# Nanobody variants against a Streptomyces anti-anti-sigma factor

The nanobody covered a mostly helical surface of a Streptomyces anti-anti-sigma factor, where leucine, alanine and valine side chains lay among polar and charged residues. All structures and binding effects described here were predicted by computation, and none was measured in a laboratory.

Target sequence: MGVEAEVTVTTVDEVRIVQAVGEFDPDGDESLAEGLVPRAGGGPRGTVLDVAKVTFADSSFLHTLLAAKAEHERAGVPLVLAQVPPVVQRLLALTDVTGAFDLTSDVPAAVALVRARHDEAGRR

Starting nanobody: QLQLVESGGGLVQAGGSMRLSCAASGTVDLPNVGWHRQAPGKQRELVAKIVLGFLFYDDSVKGRFTISRDNTKNTVYLQMNSLKVEDTAVYYCAAMLTILTDKTYWGQGTQVTVSS

A model of the two together, with the target as the first chain:
């Protein structure tokens, strides 16, 4: 039995941290999508998605990431991916969409980048 | 197995507009389809693509080009506005049948020439 997908949401320094863990199937992807809904009007300054512990992902997972990206853009809320593992990196590379995402190697850097993007959006 | 046929290219003055079409064989849902271009002496480069229904554009064409798809006609379009001489190239339609393979199908290309 593989590790069932888990999604947790916390807040660090006014940035929402969504952590994805395990093997993602359609149910796990749905939970991830729900955790990634942008929070306007009192939410944090942006979202970091930590994918370090994702061990399986397919095109449904990629669709979830792309949808979240589009929703964050529409809401004016920054989204940064942290700690992209090989299984996720492969999906992004095969579809040549890696450049569409802001990527960092660790969560602290992702939090800093979310804050920088938030300041840019505030300038309007 | 998959055939892509481009049309709509030709000569246009700078500042003008042109629409390219890419007809795909059969009634297939193409999870990754888009347009690339190759100018003389340069490498082929991405212009725009649709991946799982999401749109992506090279920075050089953002705000000027629009990619769209008509699923009822199995056709992908590239609307090109505010054309520049630098947009002169052979434009190719490209698609993948699935996301998890690296096999890309290419059309024969259509020439776009932008004159000043």

Numbering runs sequentially along each chain and follows no antibody scheme. At the start, binder CDR2 residues V51, L52, F54 and F56 together covered target L62, H63, L66, A67, A70, T95, V97 and A100. Binder K49 hydrogen-bonded to the backbone of target T95, and binder I99 lay against target S59 and T95. Each step made one substitution in the working design, the best nanobody up to that point.

1. L52N, in CDR2, caused a large predicted loss. The leucine had rested against target L62, H63 and L66, whereas the asparagine variant could not be placed reliably. A polar amide probably suited this largely nonpolar patch poorly.

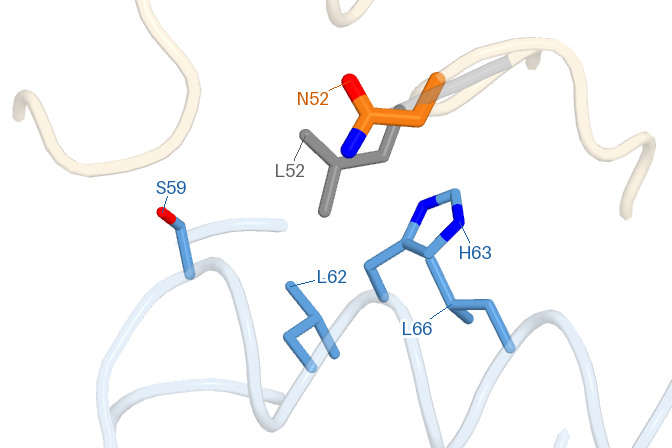
L52N near target S59, L62, H63 and L66, with the old side chain gray, the new one orange and target residues blue. Only one of the repeated predictions is pictured each time, with dashes for its possible hydrogen bonds; the description keeps to bonds found in a majority of the models.

2. N32L, in CDR1, increased predicted affinity greatly and was carried forward. Asparagine had only grazed target L94 and T95, while leucine settled against T95, plausibly favoring its methyl group. Binder K49 gained a hydrogen bond to the backbone of target D96, although binder F56 lost contact with target L66 and A100.

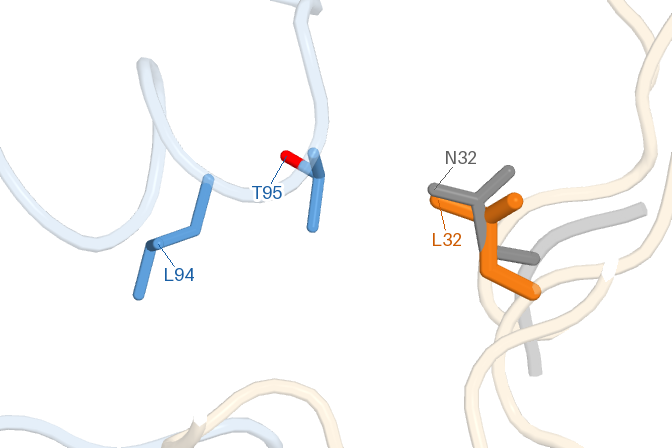
N32L beside target L94 and T95.

3. D102M, in CDR3, scored far below the working design. Both aspartate and methionine lay against target L94, so the contacts did not explain the loss.

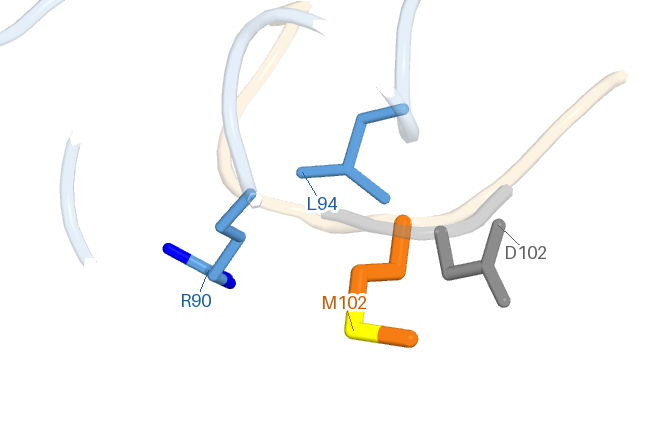
D102M beside target R90 and L94.

4. I99M, in CDR3, decreased predicted affinity. Methionine kept the contact with target T95 and added S59, while binder M96 closed on target L94. The cost of ordering a more flexible side chain may have outweighed the added contact.

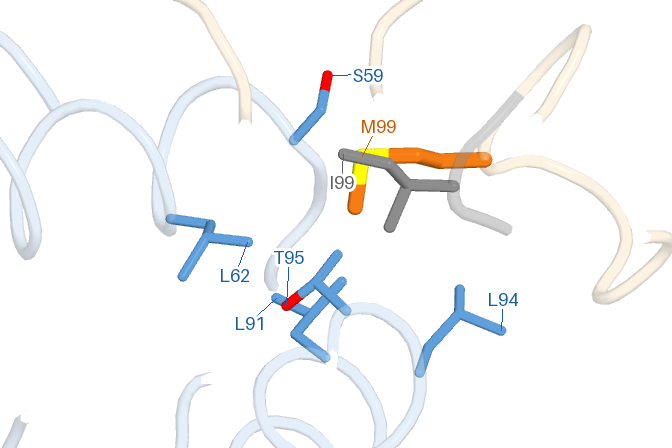
I99M among target S59, L62, L91, L94 and T95.

5. I99V left predicted affinity about the same and was not kept. Valine touched target S59 as well as T95, and binder L100 reached target D58. A smaller side chain with the same beta branching could apparently stand in for isoleucine.

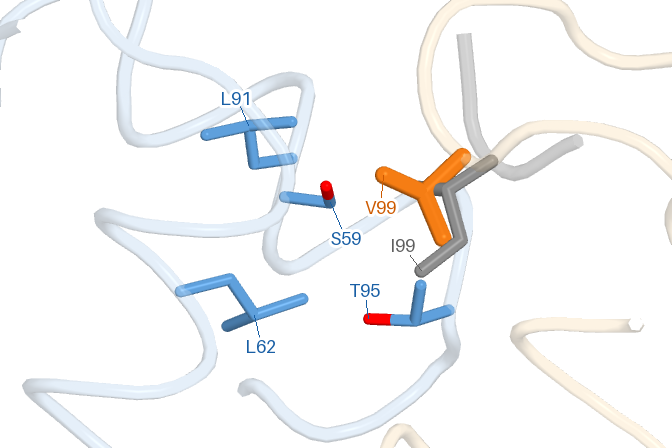
I99V among target S59, L62, L91 and T95.

6. M96R, in CDR3, scored level with the working design, which stayed unchanged. Methionine had only brushed target L94, whereas arginine hydrogen-bonded to its backbone. The cost of drawing a charged group out of water may have offset that bond.

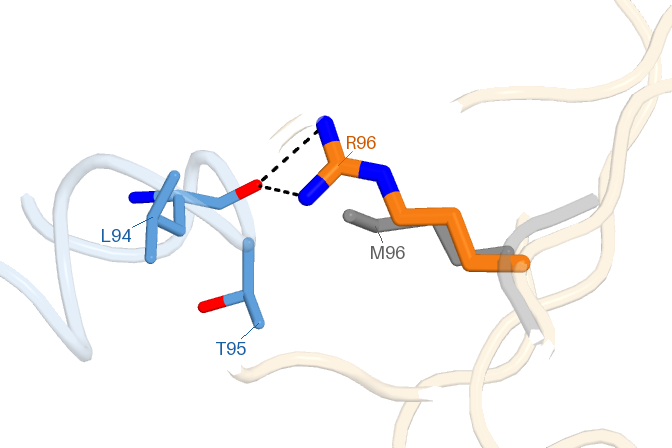
M96R near target L94 and T95.

7. V51I, in CDR2, had a strongly negative predicted effect. Valine had contacted target T95 and V97; isoleucine met L66 instead, which binder F56 also reached. The exchange suggested a site too snug to take an extra carbon without rearranging.

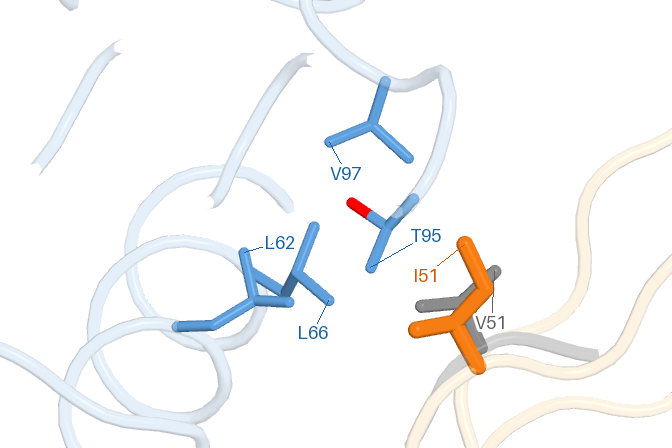
V51I among target L62, L66, T95 and V97.

8. F54L, in CDR2, brought a large predicted loss. The phenylalanine had spanned target H63, L66, A67 and A70, and with leucine no dependable binding arrangement emerged. Leucine probably lacked the broad, flat face needed to cover these helical turns.

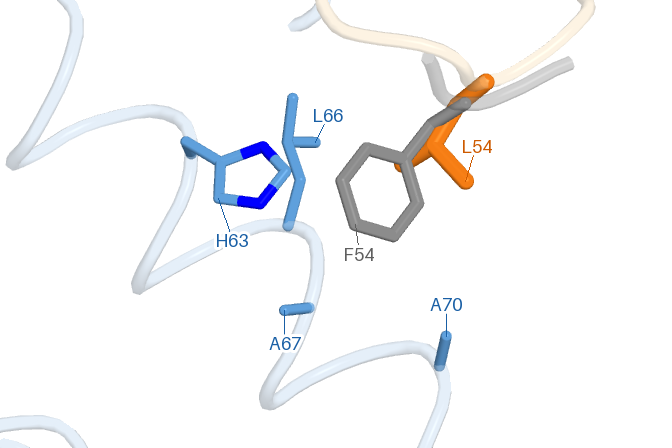
F54L near target H63, L66, A67 and A70.

9. With L32H, predicted affinity decreased sharply. Histidine still lay against target T95, and binder F56 regained target A100. The contacts offered no clear cause, although a polar ring may have suited the spot less well than leucine.

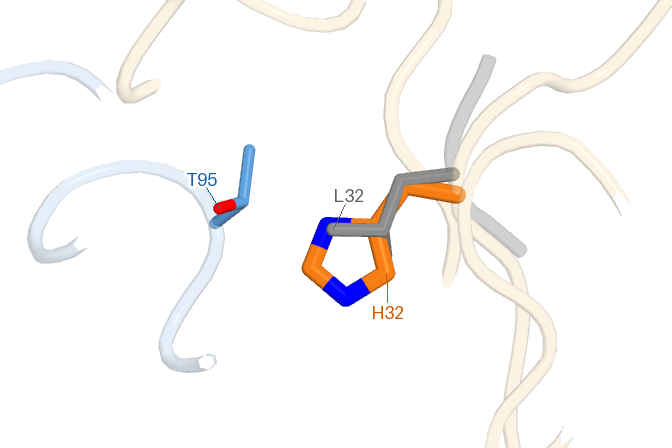
L32H beside target T95.

10. T98D, in CDR3, gave a predicted gain and entered the working design. Neither residue touched the target consistently, but binder L100 gained contact with target D58. An indirect effect on loop shape or charge was possible, though the same contact had appeared in step 5 without benefit.

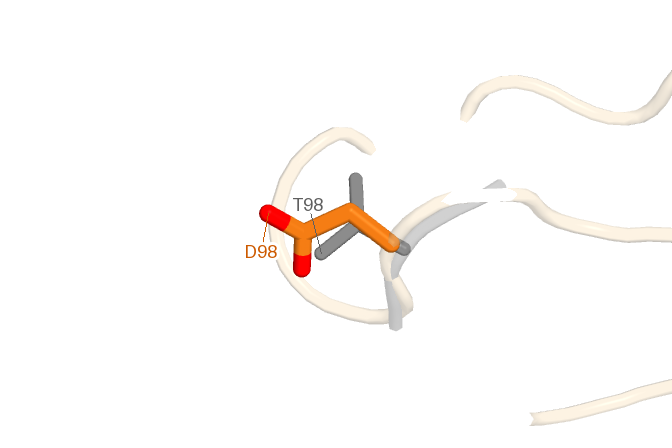
T98D, with no target residue close enough to be drawn.

11. M96V scored below the working design. Methionine's light touch on target L94 gave way to no lasting contact. Since arginine had been tolerated, this position may have preferred a long side chain able to reach the target.

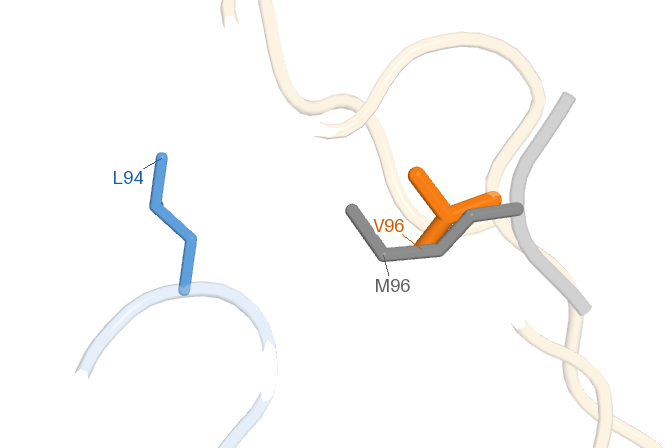
M96V near target L94.

12. V51W decreased predicted affinity greatly. Valine had fitted against target T95 and V97, but the tryptophan variant's placement was uncertain. As with isoleucine, too much bulk was the likely cause.

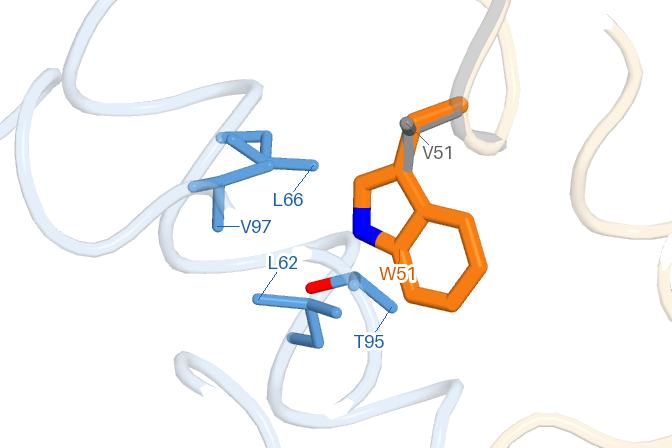
V51W laid onto the earlier design's pose, among target L62, L66, T95 and V97.

13. For K49R, in CDR2, the predicted effect was strongly negative. Lysine had hydrogen-bonded to the backbones of target T95 and D96 and formed a salt bridge with D96. Arginine kept only the bond to T95, suggesting that its wider charged group could not reproduce lysine's geometry.

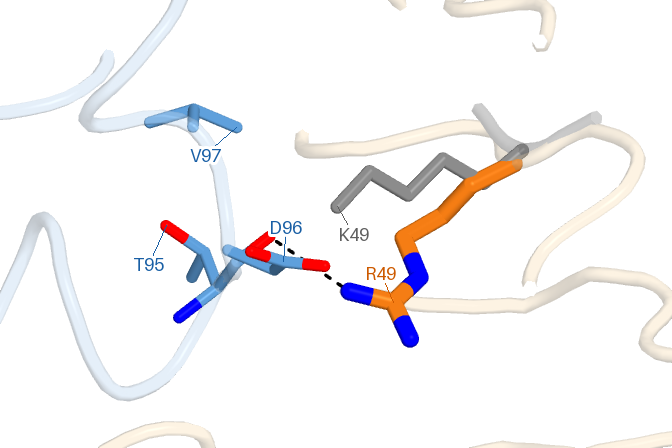
K49R beside target T95, D96 and V97.

14. L52I scored far below the working design. Isoleucine retained leucine's contacts with target S59, L62 and H63 and added L66, but binder F54 lost target A70. Branching closer to the backbone may have disturbed how CDR2 sat on the helix.

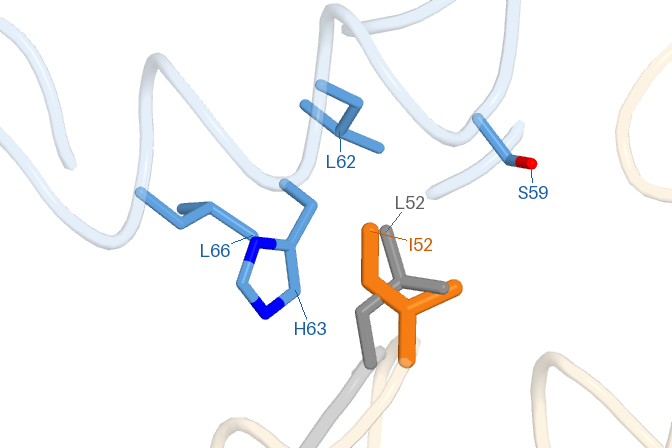
L52I among target S59, L62, H63 and L66.

15. F54I produced a large predicted loss. Of the ring's contacts with target H63, L66, A67 and A70, isoleucine kept only L66. Binder V51 also reached that leucine, but binder K49 lost its salt bridge to target D96, and binder L100 left target D58. The ring thus appeared to help seat the wider interface.

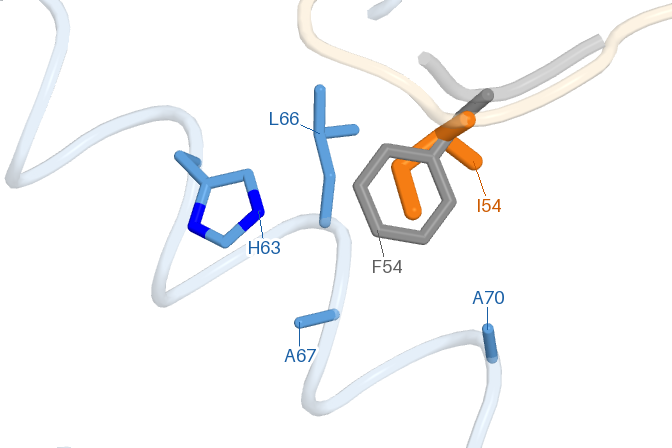
F54I near target H63, L66, A67 and A70.

16. D102G increased predicted affinity and was carried forward. Aspartate had pressed against target L94, which glycine only skimmed. Methionine had also removed the charge and fared badly, so reduced crowding or greater backbone freedom was a likelier explanation than charge alone.

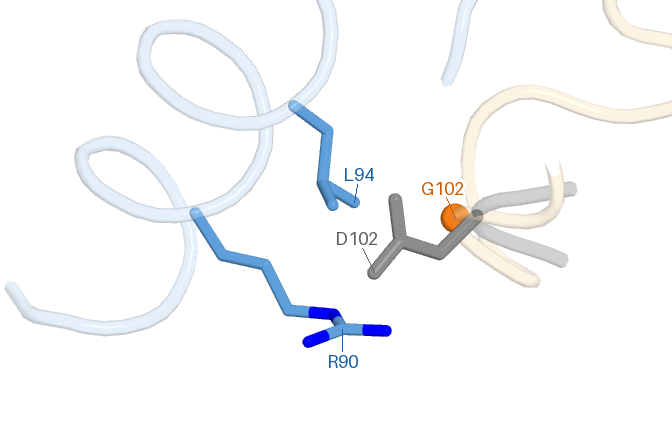
D102G beside target R90 and L94.

17. L32N, a return to the starting residue, had a negative predicted effect. Asparagine kept the contact with target T95, while binder V51 gained target L66 and binder F56 gained target L66 and A100. Together with steps 2 and 9, this suggested that a nonpolar side chain here mattered more than those added contacts.

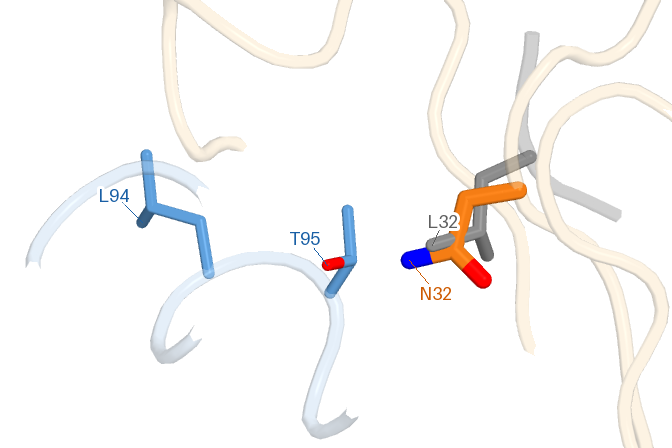
L32N beside target L94 and T95.

18. With I99W, predicted affinity decreased steeply. Tryptophan reached target S59 and L62 in addition to T95, but binder L100 lost target D58. The large ring may have displaced the neighboring part of CDR3.

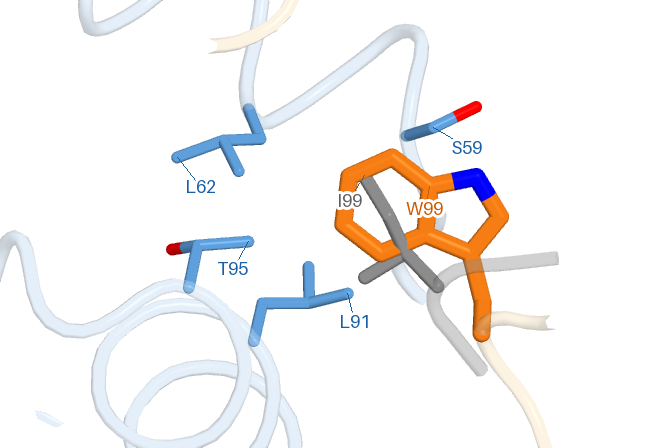
I99W among target S59, L62, L91 and T95.

The best design overall came from step 16 and carried N32L, T98D and D102G. It scored far above the start, and its interface was predicted with confidence.

Final nanobody: QLQLVESGGGLVQAGGSMRLSCAASGTVDLPLVGWHRQAPGKQRELVAKIVLGFLFYDDSVKGRFTISRDNTKNTVYLQMNSLKVEDTAVYYCAAMLDILTGKTYWGQGTQVTVSS

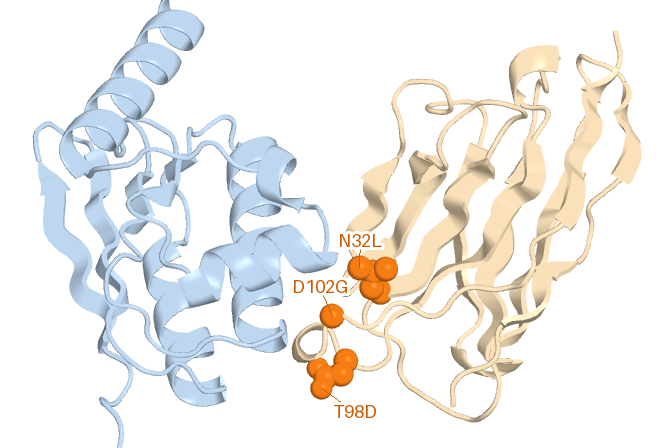
The final complex, with the target pale blue, the binder pale orange and side chains that differ from the start as orange spheres.

The predictions favored an interface carried by a closely fitted CDR2. On the binder, that meant lysine at 49 for the backbone of target T95 and D96 and the charge of D96, a small valine at 51 against target T95, leucine at 52 against target S59, L62 and H63, and phenylalanine at 54 across target H63, L66, A67 and A70. Binder F56 touched target V97, while binder L100 lay against target D58 and L91 and made a backbone hydrogen bond to target R90; neither binder position was varied.

Around that core, the predictions favored a binder with nonpolar leucine at 32, compact isoleucine or valine at 99, a long side chain at 96, aspartate at 98 and glycine at 102. They disfavored polar residues at 32 and 52, added bulk at 51 and 102, longer side chains at 99, and loss of the ring at 54. Even the conservative substitutions K49R, V51I and L52I brought large predicted losses, so this surface appeared to need the particular shape of each side chain as well as its chemical class.